The target was a PepSY-like domain-containing protein from a Flavobacteriales bacterium.

Target sequence: MKTPLMILSVLALSVSACGQKVSEADVPQPVKAAFMKQFPKADHAHWGMESKTEYEVEFKQGSESMSATYGNTGEWMETEKDLKLAALPAPVRATIAQNYADQKLGDISHVDSPKGELYEVDMEKGEQSMEVVFSTDGKVMKEKMEEKGNDEDNDND

Starting minibinder sequence: SHPRREYRRQLKREIRRLLRKRIRQARRAGDRERERALRAAQDEFETGPSPYLSEVERMHAALAAM

This is the structural model for those sequences.
């Protein structure tokens, strides 16, 4: 019971799972239209559902690996782009060099949304992992400590 | 909410952990061919193009099954 846009089943198993892969044919036309308008040069699109009402597309644009999230009526919610360290804003790179020199860097992402832009940087030291979130001007907005147990309750403060 | 993005990041962290574990296991076993292959996979994972979630899932499953 996984009709793309309607959830009519009362069974617990009928609830759409978050993150489920979706064929392009099952993506609502307004979502595809919004995506094509926003990223006309995108290719290799892979669709999935973030929730019952939100779609994510993973895609390539040149050498950039990106994803975008839309509501089922085509409302843009977020764009994420993978970055190399050199592509971070100079103030962010300066803060990393000054305050996080002891960290090994992992994934780096630019996240854009109606709320503004943020940069997310995964970091490791020994067995400890964390994600640090920066504003474009290099201010540390958040630190999230990650544990090796897949425990979702991380103490960020 | 961003469950696919959070899941992708979680799996990538687990892949990094499993790669280190499997490399250590191959080294202890003296399996030089396996160790070399795992180190090459680790290098590709860290320096190559970002994988799609489906590719991350397949890689995680393969490492977990070792």
């Amino acid at each position: 019971m996984k009709t793309p846009l309607m959830i009519l089943s009362v069974l617990a198993l009928s609830v759409s799972a978050c993150g489920q892969k979706v064929s392009e044919a099952d993506v609502p036309q307004p979502v595809k239209a919004a995506f094509m308008k926003q990223f006309p040069k995108a290719d290799h699109a892979h669709w999935g559902m973030e929730s019952k009402t939100e779609y994510e597309v993973e895609f390539k644009q040149g050498s950039e690996s990106m994803s975008a999230t839309y509501g089922n009526t085509g409302e843009w919610m977020e764009t994420e782009k993978d970055l190399k360290l050199a592509a971070l804003p100079a103030p962010v790179r300066a803060t990393i060099a000054q305050n996080y020199a002891d960290q090994k860097l992992g994934d780096i992402s630019h996240v854009d949304s109606p709320k503004g832009e943020l940069y997310e940087v995964d970091m490791e030291k020994g067995e400890q992992s964390m994600e640090v979130v920066f504003s474009t001007d290099g201010k540390v907005m958040k630190e999230k400590m990650e544990e090796k147990g897949n425990d979702e309750d991380n103490d960020n403060d | 909410s961003h469950p696919r993005r959070e899941y992708r990041r979680q799996l990538k962290r687990e892949i990094r952990r499993l790669l280190r574990k499997r490399i250590r296991q191959a080294r202890r076993a003296g399996d030089r061919e396996r160790e070399r292959a795992l180190r090459a996979a680790q290098d590709e994972f860290e320096t190559g193009p970002s994988p799609y979630l489906s590719e991350v899932e397949r890689m995680h499953a393969a490492l977990a099954a070792m």

All structures and effects on binding described here were computed, and none was measured by experiment.

The first round combined S1R+H2S+S50T+Y52P in the binder's loops. S1 had no stable contact, H2 hydrogen-bonded to target E78, and S50 to target K60 and D82. Y52 lay against target H46, E58 and K60 and bonded to the H44 backbone. The variant was predicted to lose affinity, and the starting design remained the parent. R1 grazed E78, S2 bonded to target E50, T50 kept only D82, and P52 only H46. Losing the broad aromatic ring may have mattered, but no substitution was tested alone.

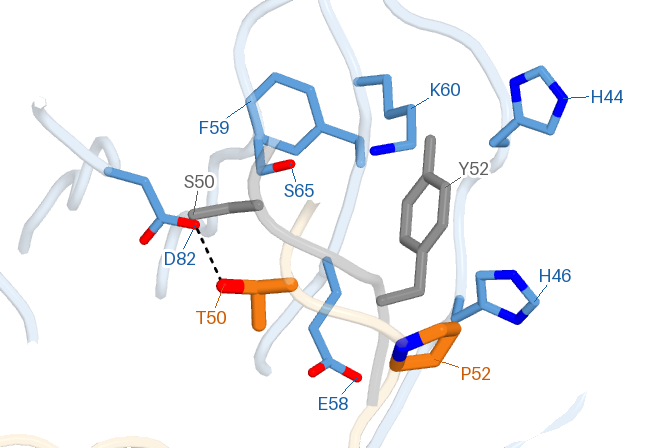
Y52P and S50T near target H46, E58, K60 and D82, with old side chains in gray, new ones in orange and target residues in blue. Each close-up shows one of several predicted models, with close polar atoms joined by dashes; the text follows the consensus of the predictions, so the two can differ.

The second round examined R9S in the binder's first helix, where R9 formed salt bridges with target E120, D122 and E131. Predicted binding was diminished, and the substitution was dropped. S9 made no lasting contact and the binder shifted, presumably because a short, neutral side chain could neither reach nor neutralize this acidic cluster.

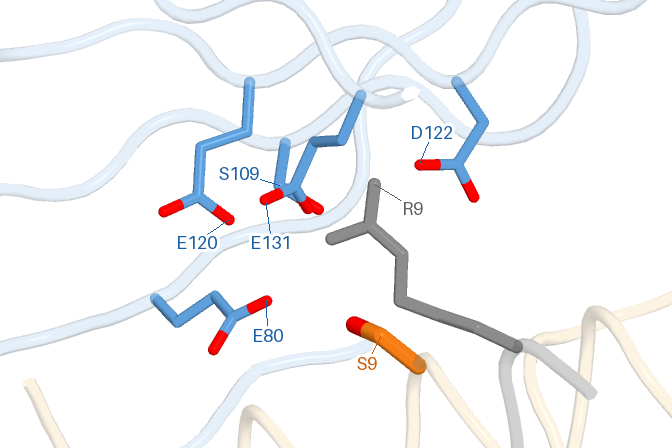
R9S with target E120, D122 and E131.

R5H, one turn earlier, replaced an arginine that paired with target E78, E80 and E120. Modelled binding improved, and this variant became the parent. H5 packed against E80 and hydrogen-bonded to E120, while the binder moved so that R9 met target D107 and R13 met target D122. These neighboring gains may have outweighed the lost salt bridges.

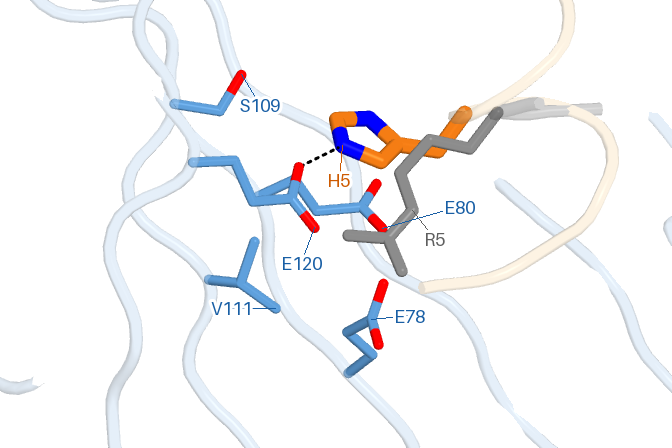
R5H with target E78, E80 and E120.

R13H made the same exchange farther along the helix, where R13 packed and paired with target D122 and E146. It rendered the binder much less sticky in the prediction and was discarded. H13 only brushed target S129 and E146, and in the shifted pose R9 lost D107. Histidine, shorter and mostly uncharged, probably could not bridge these carboxylates.

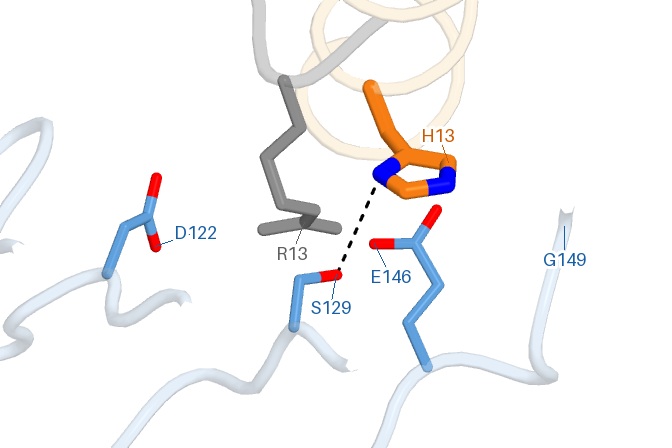
R13H with target D122, S129 and E146.

K12V altered a helix lysine that formed salt bridges with target D82 and D107. It was likely a major setback, and the parent was kept. No reliable pose emerged, so the new contacts could not be read, although a short hydrocarbon side chain would offer nothing to either aspartate's charge.

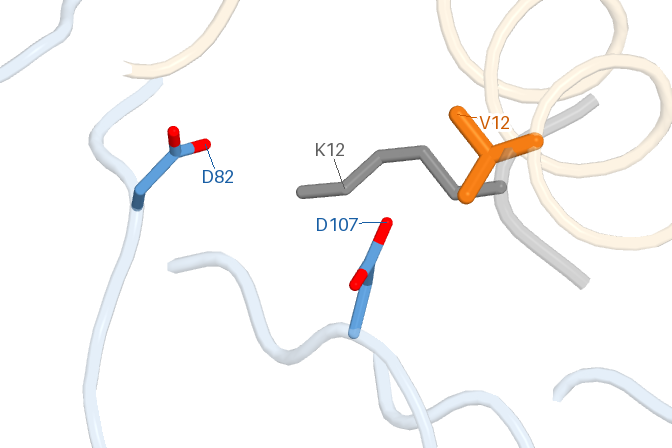
K12V with target D82 and D107.

K12H replaced the same lysine, with its links to D82 and D107. The predicted effect was weaker binding, and K12 stayed. H12 packed against D107 and hydrogen-bonded to it, but formed no salt bridge, and the pose moved. A polar contact seemed only a partial substitute for a positive charge.

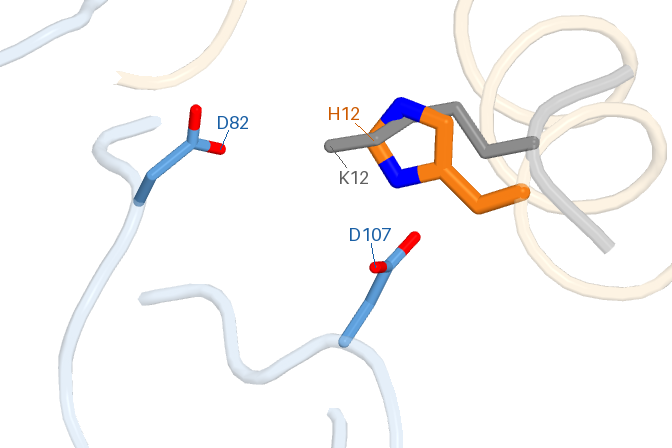
K12H with target D82 and D107.

R8E reversed the charge of a helix residue paired with target E56 and E58. The variant lost much of its computed affinity and was set aside. The model could not place this binder with confidence; repulsion between the new glutamate and those of the target was a plausible cause.

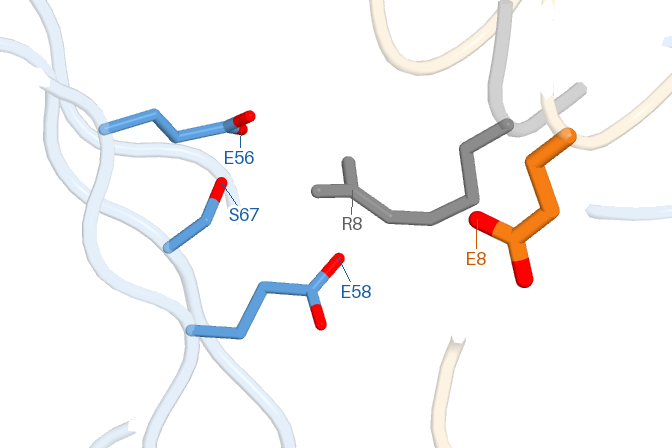
R8E with target E56 and E58.

The next round examined K12R, again at the lysine contacting D82 and D107. Predicted binding was enhanced, and the new parent carried R5H+K12R. R12 retained the packing and salt bridge with D107, though not the link to D82. Arginine's flat, charged tip can suit a carboxylate well, but the contacts alone did not explain the gain.

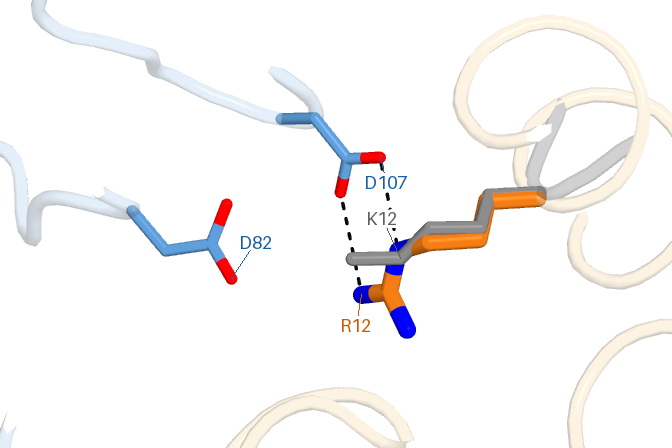
K12R with target D82 and D107.

H5R reverted the histidine that rested on target E80 and bonded to E120. Modelled binding worsened, so H5 was retained. R5 recovered its salt bridges with E78, E80 and E120, but the binder shifted and R9 no longer packed against D107. As in the third round, the placement of the helix may have counted for more than this residue's own charge pairs.

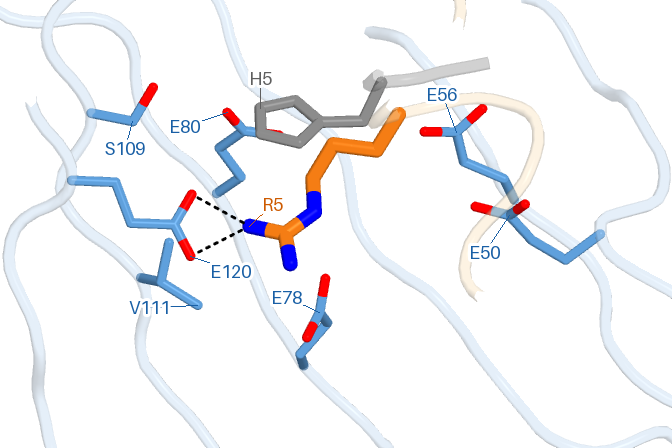
H5R with target E78, E80 and E120.

H2I changed the N-terminal loop, where H2 lay against target E50, T69 and E78 and hydrogen-bonded to E78. The model made this binder far less sticky, and the parent stood. I2 scarcely reached E50, and H5 lost its bond to E120 as the pose changed. In this background, nothing appeared to compensate for the lost polar anchor.

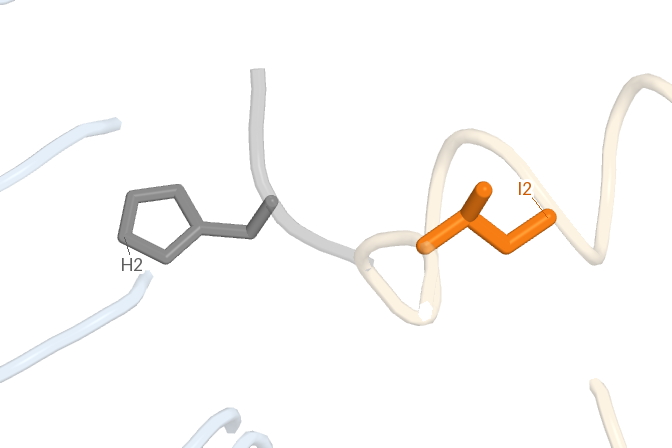
H2I, with the old binder laid onto the new pose and no target residue close enough to be drawn.

H2R+H5R+Y7R+Y52P followed. In the parent, H2 contacted target E50, T69 and E78, H5 contacted E80 and E120, Y7 had no stable partner, and Y52 touched H44, H46, E58 and K60. The combination was likely a setback and was not kept. R2 paired with E78 and R5 with E120 and E131, while R7 found no partner. P52 lost H44 and K60, and R9 lost its salt bridge to E120. Added positive charge was apparently insufficient, though the individual effects could not be separated.

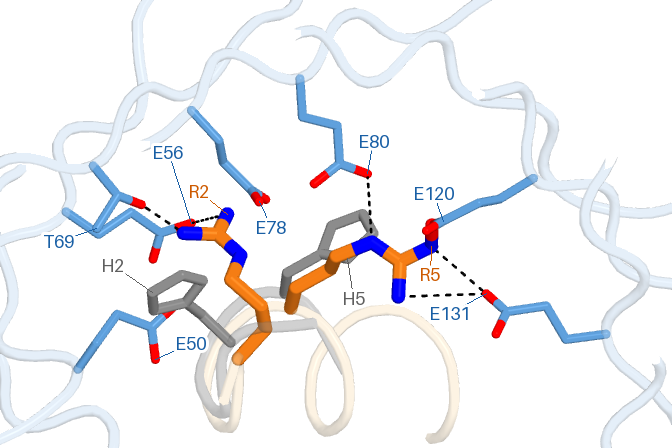
H2R and H5R with target E78, E80, E120 and E131.

H2I+H5R+T47D+S54D changed the same histidines, at target E78 and at E80 and E120, along with residues in the second and third helices: T47, which grazed target K84, and S54, which grazed target K21. The predicted effect was stronger binding, and this variant became the parent.

In a shifted pose, I2 made a backbone-to-backbone hydrogen bond with target A17, and R5 paired with E78, E80 and E120. D54 formed a salt bridge with K21, and the backbones of binder E46 and D47 bonded to K84, while S50 lost its bonds to K60 and D82. H2I and H5R had each been unfavorable alone, so their effects seemed to depend on context. The aspartates plausibly suited the nearby lysines, but no single substitution could be credited.

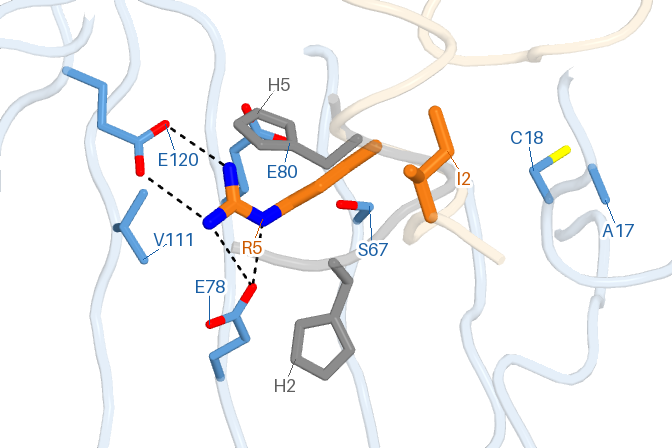
H5R and H2I with target A17, E78, E80 and E120.

R4H+R5N+Y7K+R20W lay in the first helix. R4 packed against target C18, G19, G48 and E50 and paired with E56 and E58, while R5 paired with E78, E80 and E120. Y7 rested on C18, and R20 paired with target E124, close to the like charges of K104 and K148. The variant lost a great deal of predicted affinity and was rejected. H4 hydrogen-bonded to E56 and N5 to target S67 and E80, whereas K7 and W20 made no stable contact. The combined loss of salt bridges was a reasonable explanation, although no one position was isolated.

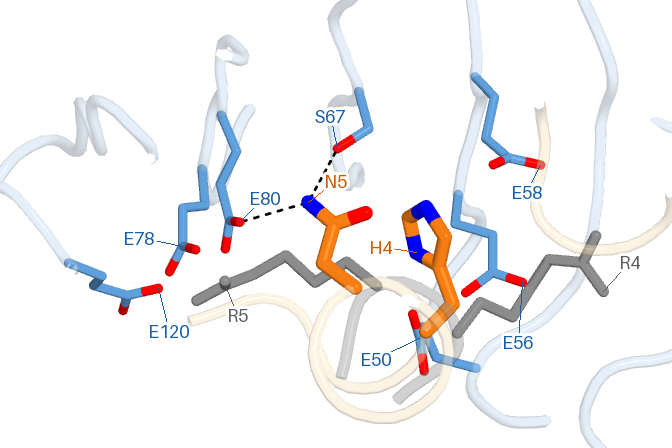
R4H and R5N with target E56, E58, S67 and E80.

The following round examined L53N in the third helix, where L53 bonded to target E58 through its backbone. Computed binding was sharply diminished, and leucine was kept. N53 preserved that bond and packed against E58, yet the binder moved, D47 lost K84, and binder E6 approached the like charges of target E131 and E146. The leucine may have helped position this part of the binder.

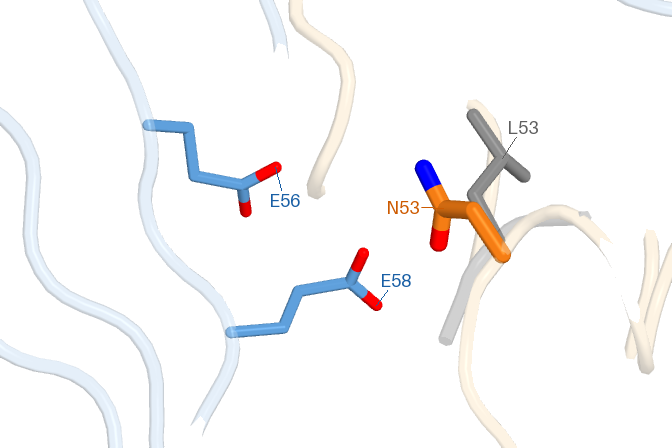
L53N with target E56 and E58, the old binder laid onto the new pose.

L53M put a different hydrophobic residue at the same backbone contact with E58. Modelled binding worsened, leaving the parent unchanged. M53 kept the bond, and R8 exchanged target D82 for E56, E58 and E80, but the bonds from I2 to A17 and D47 to K84 disappeared. The milder loss than with asparagine suggested a preference for a hydrophobic side chain, which the direct contacts did not explain.

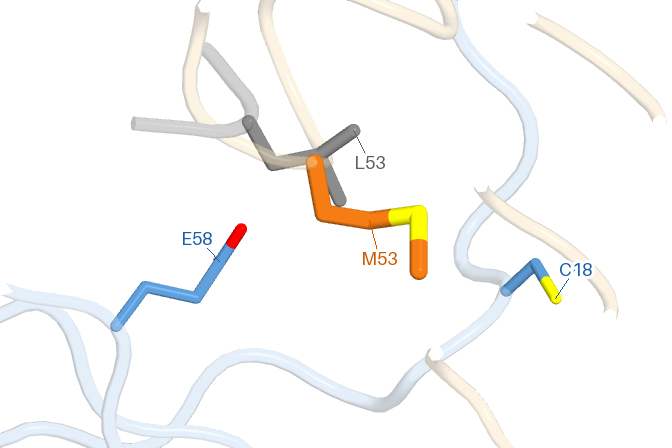
L53M with target C18 and E58.

R12L removed the charge from the arginine that packed and paired with target D107. It made the binder far less sticky in the model and was not adopted. L12 still lay against D107, but the pose shifted and the bonds from I2 to A17 and D47 to K84 were lost. Packing without a salt bridge appeared inadequate.

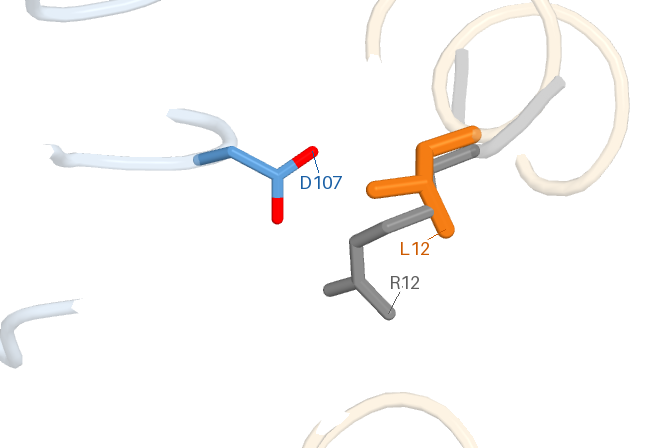
R12L with target D107.

R12E reversed the charge of that same partner of D107. It was likely a large setback, and R12 remained. E12 packed against D107, bringing like charges together, and binder P49 lost its contacts with target S65 and D82. Every variant at position 12 was consistent with a need for positive charge.

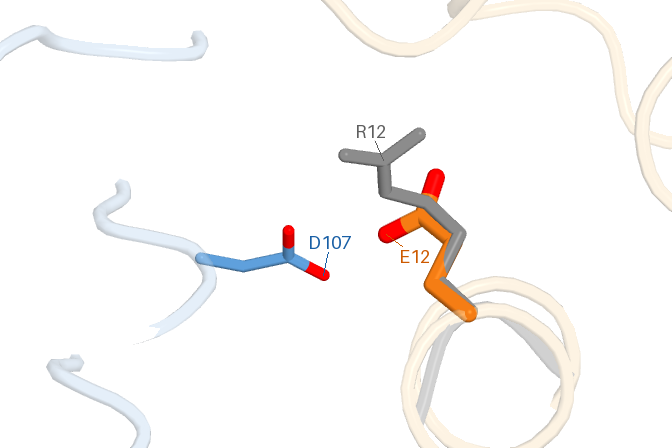
R12E with target D107.

The best design was therefore that of the twelfth round, which differed from the start by H2I+K12R+T47D+S54D, position 5 having returned to arginine. Its predicted binding was far better than that of the starting design, and its interface was modelled with confidence.

Final sequence: SIPRREYRRQLRREIRRLLRKRIRQARRAGDRERERALRAAQDEFEDGPSPYLDEVERMHAALAAM

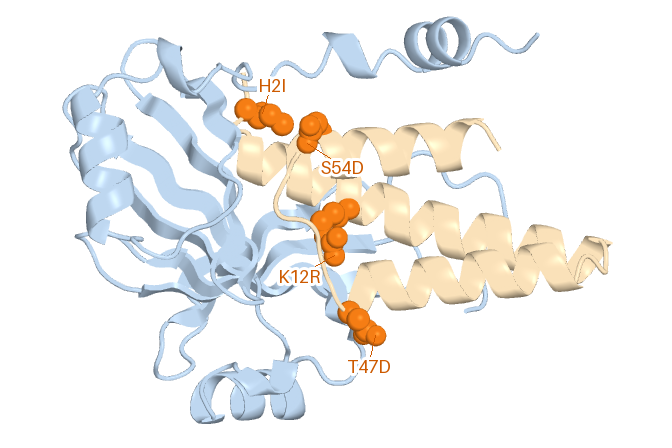
The whole final complex, with the target in pale blue, the binder in pale orange and the side chains that differ from the start as orange spheres.

Overall, the predictions favored long, positively charged side chains along the binder's first helix, facing the target's acidic strands. Single substitutions supported arginine at positions 8, 9, 12 and 13. In the final model, R8 paired with target D82, R9 with E80, E120 and D122, R12 with D107, and R13 with D122 and E131. R4, at target E56 and E58, and R16, at D107, extended this face but were never tested alone. Positions 2 and 5 depended on context: histidine was preferred at each in single substitutions, yet isoleucine and arginine served in the best combination.

Elsewhere, the predictions favored leucine at position 53 and, on evidence from combined substitutions only, tyrosine at 52 against target H46, E58 and K60, and aspartates at 47 and 54 near target K84 and K21. They disfavored shortening, neutralizing or reversing the charged side chains at 8, 9, 12 and 13, and gave no support to adding positive charge indiscriminately.